The target is a DUF2442 domain-containing protein from Flavobacteriales.

Target sequence: MMTLIWVTKAEYVSDYKINFTFNTGEEVIVNLEQYLDDGIFLKLKKKDYFRNFKLNSWTVEWENGADFSPEFLYSLKPDKELIL

Starting nanobody, numbered sequentially along the chain: QVQLVESGGGLVQPGGSLRLSCAASGSDFILSAHGWYRQAPGKQRELVAHILNERLTDYADSVKGRFTISRDNAKNTVYLQMNSLKPEDTAVYYCNEEKLLIGSHIRYTDDEYNSWGQGTQVTVSS

The two are predicted to dock like this:
Amino acid sequence: MMTLIWVTKAEYVSDYKINFTFNTGEEVIVNLEQYLDDGIFLKLKKKDYFRNFKLNSWTVEWENGADFSPEFLYSLKPDKELIL
Amino acid sequence: QVQLVESGGGLVQPGGSLRLSCAASGSDFILSAHGWYRQAPGKQRELVAHILNERLTDYADSVKGRFTISRDNAKNTVYLQMNSLKPEDTAVYYCNEEKLLIGSHIRYTDDEYNSWGQGTQVTVSS
Repeated sequence: MMTLIWVTKAEYVSDYKINFTFNTGEEVIVNLEQYLDDGIFLKLKKKDYFRNFKLNSWTVEWENGADFSPEFLYSLKPDKELIL
Repeated sequence: QVQLVESGGGLVQPGGSLRLSCAASGSDFILSAHGWYRQAPGKQRELVAHILNERLTDYADSVKGRFTISRDNAKNTVYLQMNSLKPEDTAVYYCNEEKLLIGSHIRYTDDEYNSWGQGTQVTVSS
């Protein structure tokens, strides 16, 4: 059985960056800017709207129904170039 | 259109090693998860190893400690290093690419979601 991954904590950092903690215990800052140019994500380009997310039992979501899947978030390169 | 091409299979003696490769094209490789599956005659296809990224890999119990999955994002290639091979490892090995959903509103057709290679035969026999 493949390991299930989900978000346990999410904290706004700045701009379009969120610090995610996963059920693995890993903590990763992710820059989501490049994923906001289409569809339901367009509203998230307004930084005040982007900042106003909620964490459900699985991942972050916004009032308009936008969310990001945990596996997608986990697969992205950490924001910092120096990866520990 | 995603294409996956496996290579590196063959005939090997018990205790031997093989390295399988799976070259992917036509996909967003880094936004996908990858796996190796195997199917022996008369059996169902079973998961052997799975990789989301370098930090999250999973293995079937029967291959833990002997097989290592890895990938090279620059070459869009997934590898399976198979050591200490046993006759029960004899099977056709298939590469799989699973496209990651960005969010819950995104939908893929079955063909877009999962892509499979044609398979490579691994035979472990003296």

All structures and binding effects here are computed rather than measured, so they may be mistaken.

Round 1 puts tyrosine in place of His50 and serine in place of Asp58 on the binder: predicted binding is far below the reference, initially the starting design. Tyr50 still rests on target Met2, but Ser58 loses the aspartate's packing on target Met2 and Thr3 and its hydrogen bonds to Thr3. That loss is the likelier cause, though the changes aren't tested separately.

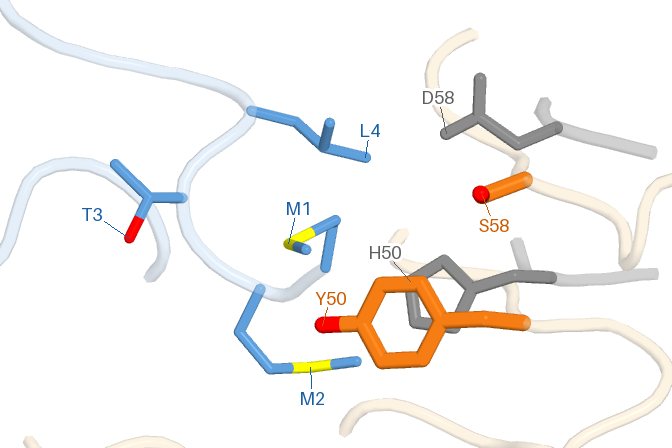
Ser58 and Tyr50 near target Met2, Thr3 and Leu4, with old side chains gray, new ones orange and target residues blue. Dashes in these pictures mark polar contacts in a single prediction; a bond that most other predictions lack is treated as absent in the text.

Relative to the reference, serine in place of Leu56 and phenylalanine in place of Asp58 greatly weaken the modelled association. The original pair covers target Met2, Thr3 and Tyr74. The variant can't be placed reliably, so I can only infer that shrinking the leucine and removing the aspartate's hydrogen bonds undermines this patch.

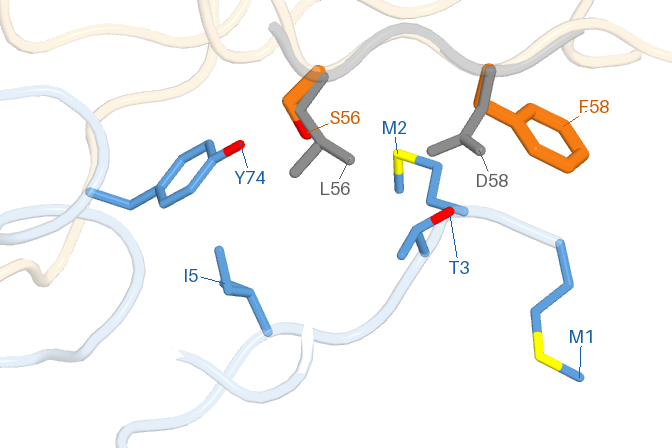
Ser56 and Phe58, overlaid on the earlier pose, near target Met2, Thr3, Ile5 and Tyr74.

In terms of binding, arginine in place of Leu101 and glutamine in place of Asn114 are expected to make the binder superior to the reference, and both carry forward. Position 101 keeps its backbone hydrogen bond to target Ser69, while 114 has no lasting contact either way. Binder Leu52 picks up target Ser75, but the contacts don't clearly explain the gain.

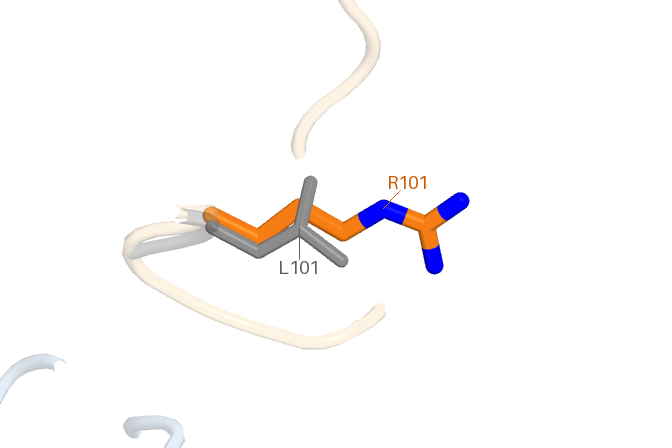
Arginine in place of Leu101, with no target residue close enough to draw.

The computed outcome of tyrosine in place of Leu56 and proline in place of Arg101 is a less stable complex. Pro101 preserves the backbone bond to target Ser69. Tyr56 holds target Ile5 and Tyr74 but loses Thr3, and binder Asp58 loses part of its grip, suggesting that the larger ring disturbs its neighbor.

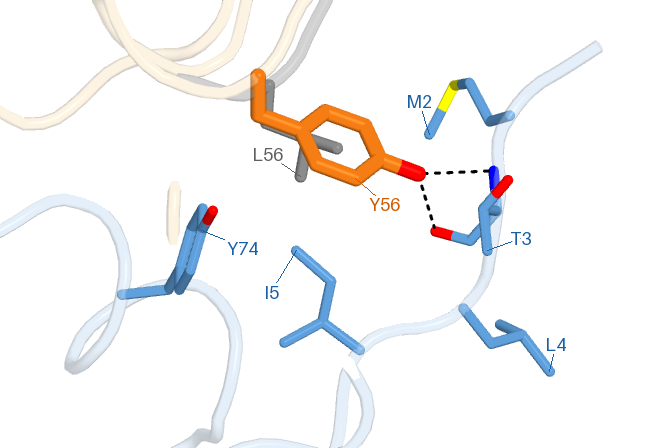
Tyrosine in place of Leu56, near target Thr3, Ile5 and Tyr74.

Round 5 puts isoleucine in place of Leu52, valine in place of Asn53, methionine in place of Arg55 and asparagine in place of Ser104: predicted binding is sharply down, with no dependable pose. In the reference, binder Asn53 and Arg55 hydrogen-bond to the target's Tyr74 backbone, and Arg55 forms a salt bridge with target Glu26. Nonpolar side chains can't do either job, though any of the four changes could contribute.

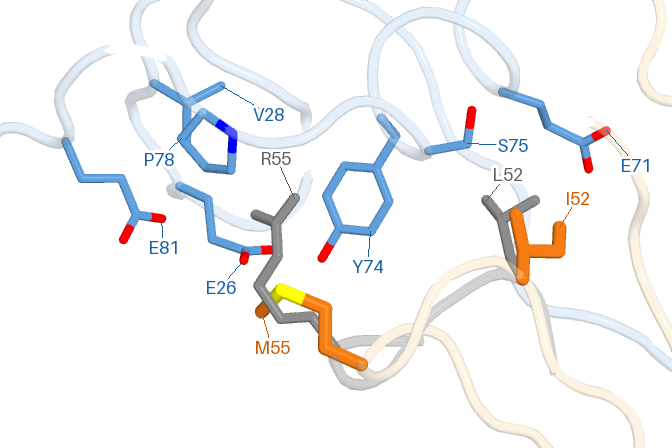
Met55 and Ile52, overlaid on the earlier pose, near target Glu26, Glu71 and Tyr74.

Compared with the reference, valine in place of Leu31 and tyrosine in place of Leu52 weaken the predicted association severely. Leu31 normally lies against target Phe72, and Leu52 against target Glu71, Tyr74 and Ser75. Tyrosine may be too bulky there, but the variant's placement is too uncertain to tell.

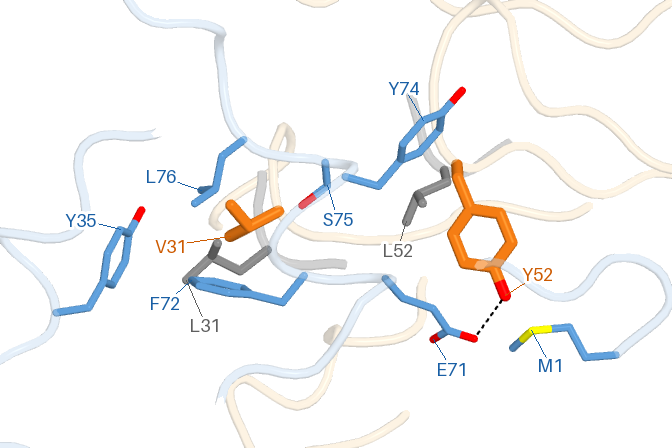
Tyr52 and Val31 near target Glu71, Phe72, Tyr74 and Ser75.

For binding the target, isoleucine in place of Leu52 and valine in place of Ile102 are predicted to make the binder far inferior. Val102 still reaches target Phe41, Phe68 and Phe72. Ile52, however, keeps only target Glu71, and binder Arg55 lets go of target Tyr74. Branching nearer the backbone at 52 may unsettle CDR2, despite some new packing elsewhere.

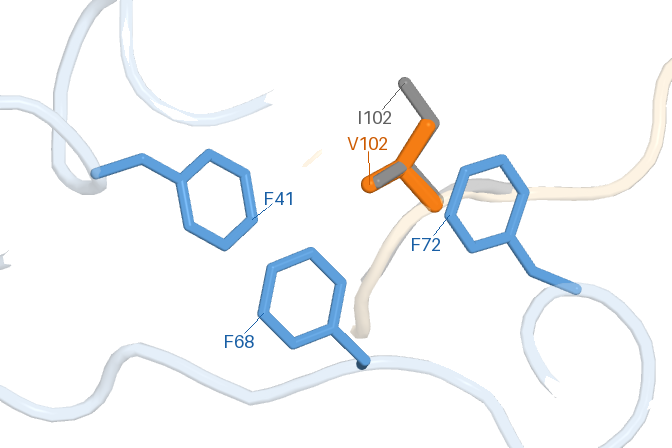
Valine in place of Ile102, among target Phe41, Phe68 and Phe72.

The modelled result of aspartate in place of Ile30, proline in place of Arg107, aspartate in place of Thr109 and arginine in place of Tyr113 is a more stable complex, and this becomes the reference. None of these loop positions touches the target consistently, before or after. Binder Leu100 gains target Glu71 while binder Leu31 loses target Phe72, so the benefit may be indirect, and no single change can claim it.

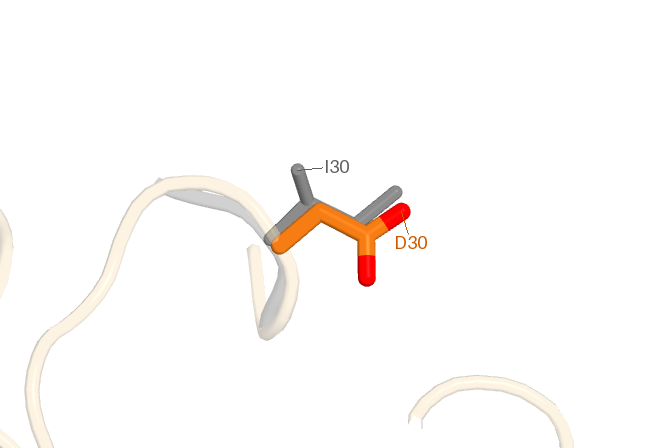
Aspartate in place of Ile30, with no target residue near enough to show.

Round 9 puts asparagine in place of Asp28 and isoleucine in place of Ala33 in CDR1: predicted binding is down. Neither original residue has a steady partner, and Ile33 only grazes target Met2. Binder Arg55 trades its hydrogen bond to the target's Tyr74 backbone for another to that residue, and binder Asp30 gains a salt bridge to target Lys77. The cause of the decline is unclear.

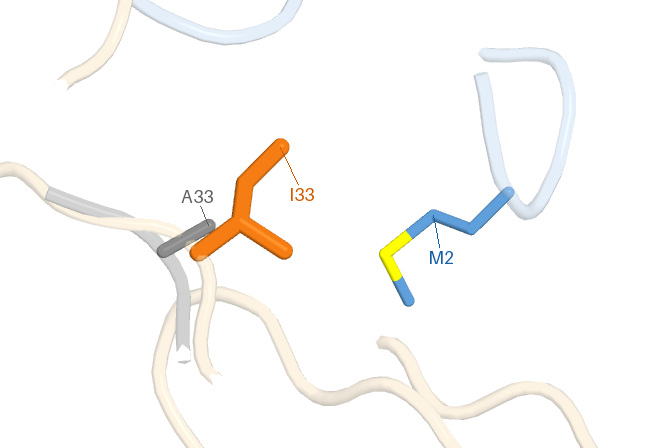
Isoleucine in place of Ala33, near target Met2.

Relative to the reference, serine in place of Asp58 and tyrosine in place of Ile102 greatly weaken the computed association. Ser58 bonds to the target's Met1 backbone and abandons Met2 and Thr3. Tyr102 keeps target Tyr35 and Phe72 but loses Phe41 and Phe68, so both CDR2 and CDR3 appear to fit less well.

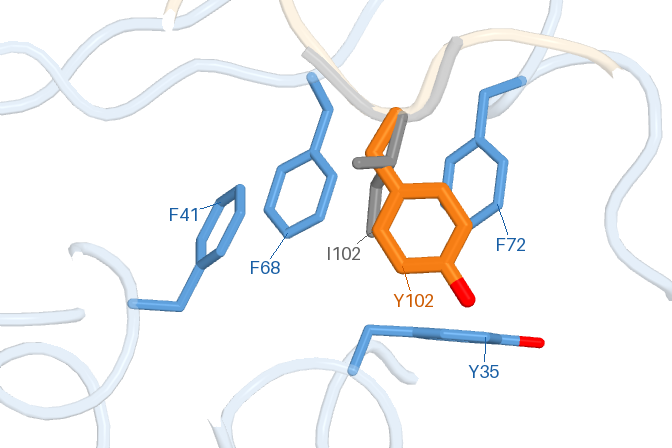
Tyrosine in place of Ile102, near target Tyr35, Phe41, Phe68 and Phe72.

In binding terms, threonine in place of Glu54 and tyrosine in place of Asp58 are expected to leave the binder far behind the reference. No trustworthy pose emerges. Glu54 has no regular partner, so suspicion falls on losing the small polar side chain that bonds to target Thr3.

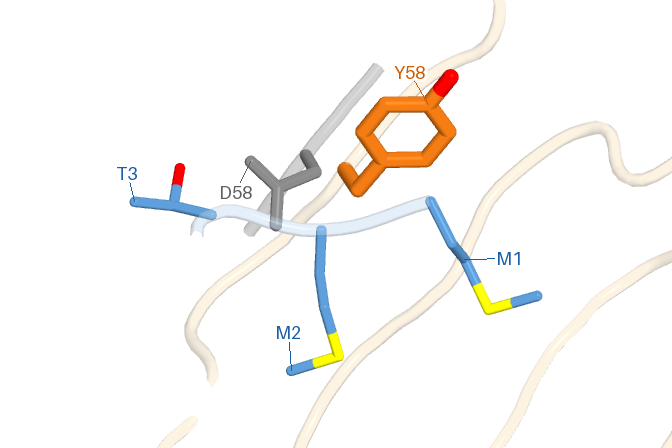
Tyrosine in place of Asp58, near target Met1, Met2 and Thr3.

The predicted effect of arginine in place of Leu56 and proline in place of Arg101 is to destabilize the complex. Arg56 retains the leucine's packing and bonds to the target's Thr3 backbone, but binder Asp58 loses Thr3, as if displaced. Pro101 again keeps its bond to target Ser69, though a cost from proline can't be excluded.

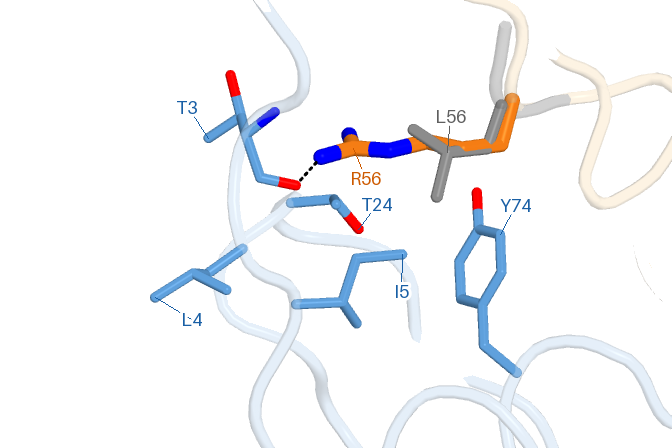
Arginine in place of Leu56, near target Thr3, Ile5 and Tyr74.

Round 13 puts tyrosine in place of Leu56 and arginine in place of Ile102: modelled binding is down. Arg102 stays against the target's phenylalanines and adds a salt bridge to target Asp38, while Tyr56 adds target Thr24. Binder Asp58 loses its packing, however, and that loss or the cost of a charge among aromatic rings may outweigh the additions.

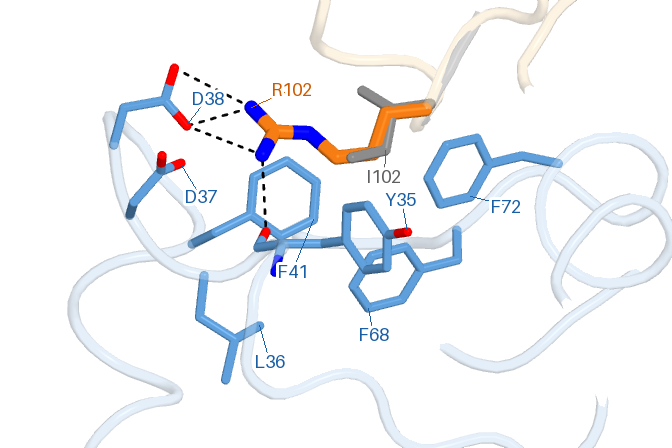
Arginine in place of Ile102, near target Tyr35, Asp38, Phe41, Phe68 and Phe72.

Against the reference, methionine in place of Arg55 and leucine in place of Ile102 weaken the predicted association. Met55 touches target Glu26 but can't form the salt bridge, and it loses target Tyr74. Leu102 misses target Phe68, which suggests that shape matters there as well as hydrophobicity.

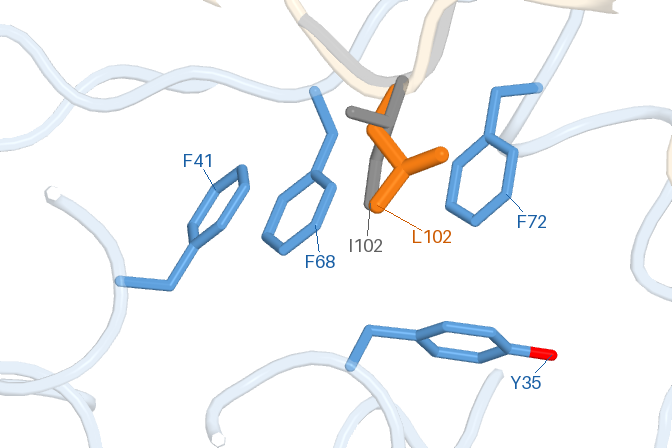
Leucine in place of Ile102, near target Tyr35, Phe41, Phe68 and Phe72.

As for binding, arginine in place of Glu98 and serine in place of Ile106 are predicted to make the binder superior, and both enter the reference. Glu98 has no steady contact by this stage, and in the starting design it sits near the like-charged target Glu71. Arg98 forms a salt bridge with that glutamate, a plausible source of the gain. Position 106 stays off the target, but binder Pro107 now settles against target Asp38, Gly39 and Phe41, which may also help.

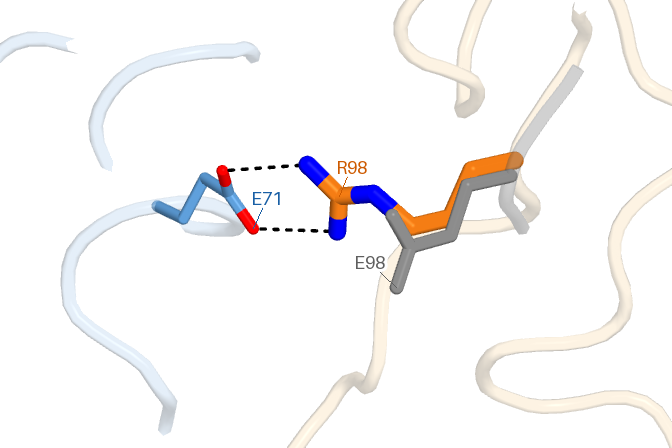
Arginine in place of Glu98, beside target Glu71.

The computed outcome of tyrosine in place of Leu31 and phenylalanine in place of His105 is a complex of about the same stability, so neither is kept. Tyr31 turns glancing contacts with target Tyr35, Phe72 and Leu76 into packing and hydrogen-bonds to Tyr35. Binder Ile102 loses that same tyrosine, perhaps cancelling the benefit. Phe105 rests on target Ile40 just as histidine does.

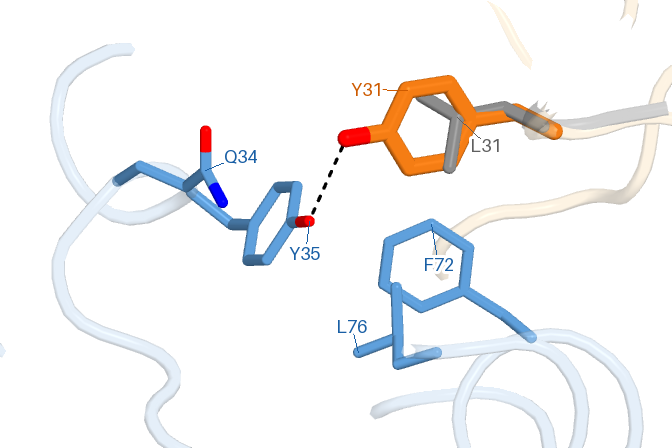
Tyrosine in place of Leu31, near target Tyr35, Phe72 and Leu76.

Round 17 puts proline in place of Arg55 and aspartate in place of Ser104: predicted binding falls steeply, and the binder's position is unresolved. Proline can't pair with target Glu26, and aspartate would bring a negative charge to where serine hydrogen-bonds with target Asp67. Either could be responsible.

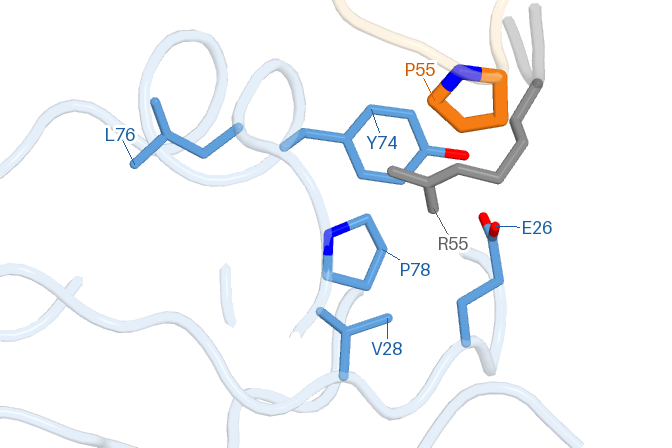
Proline in place of Arg55, overlaid on the earlier pose, near target Glu26 and Tyr74.

Relative to the reference, proline in place of Tyr59, serine in place of Gly103, lysine in place of Pro107 and serine in place of Tyr108 weaken the modelled association. Positions 107 and 108 lose their hold around target Asp38. Ser103 gains target Phe41, but binder Ile102 loses both that ring and target Tyr35. With position 59 out of contact throughout, poorer CDR3 packing seems the likeliest explanation.

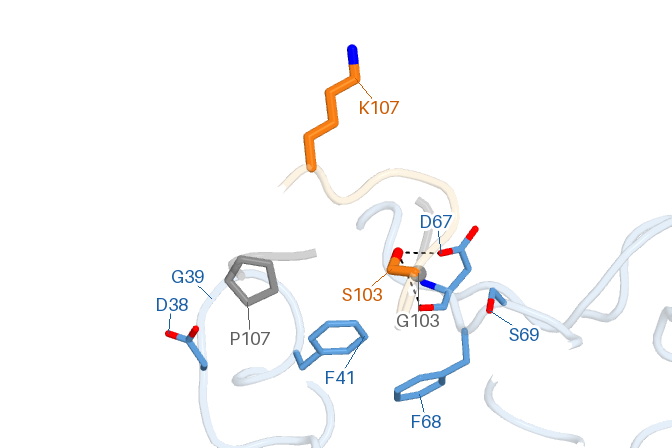
Ser103 and Lys107, shown with target Asp38, Gly39, Phe41 and Asp67.

In terms of binding, lysine in place of Tyr59 and aspartate in place of Gly103 are expected to make the binder inferior. Lys59 finds no partner, while Asp103 presses a like charge against target Asp67, which glycine only brushes. Repulsion may explain why binder Ile102 and Pro107 also shed some packing.

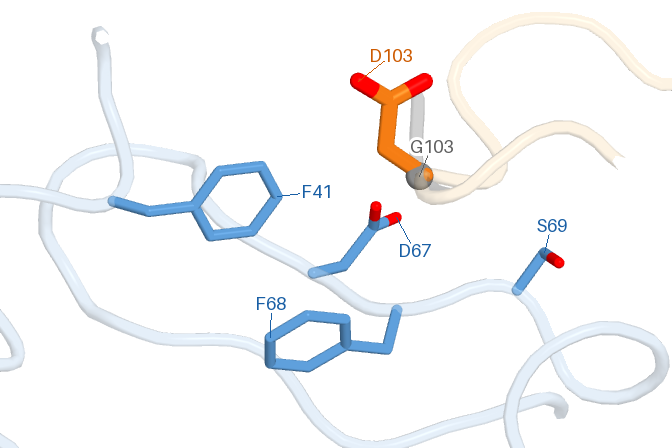
Aspartate in place of Gly103, near target Phe41, Asp67, Phe68 and Ser69.

The best design overall comes from round 15 and is predicted to bind far better than the start, with a confidently modelled interface. It carries Asp30, Arg98, Arg101, Ser106, Pro107, Asp109, Arg113 and Gln114.

Final sequence: QVQLVESGGGLVQPGGSLRLSCAASGSDFDLSAHGWYRQAPGKQRELVAHILNERLTDYADSVKGRFTISRDNAKNTVYLQMNSLKPEDTAVYYCNERKLRIGSHSPYDDDERQSWGQGTQVTVSS

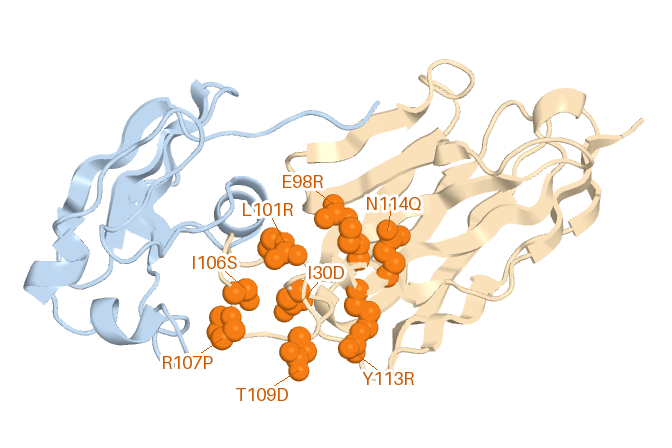
The final complex, with the target pale blue, the binder pale orange and side chains that differ from the start as orange spheres.

The predictions favor a binder that holds this target through CDR2 and CDR3. In CDR2, that means leucines at 52 and 56 against target Tyr74, Asn53 and Arg55 bonding to its backbone, Arg55 also pairing with target Glu26, and Asp58 bonding to target Thr3. In CDR3, they favor isoleucine at 102 among the target's aromatic rings, backbone bonds from 101 and 102 to target Ser69, a positive charge at 98 facing target Glu71, small uncharged Gly103 and Ser104 beside target Asp67, and Pro107 and Tyr108 against target Asp38.

They disfavor replacing binder Asp58, Leu52, Arg55 or Ile102, enlarging position 56, and putting acidic side chains near target Asp67. Since every round combines changes, these preferences are inferences, but they suggest that a new contact is worth little if it displaces an established one.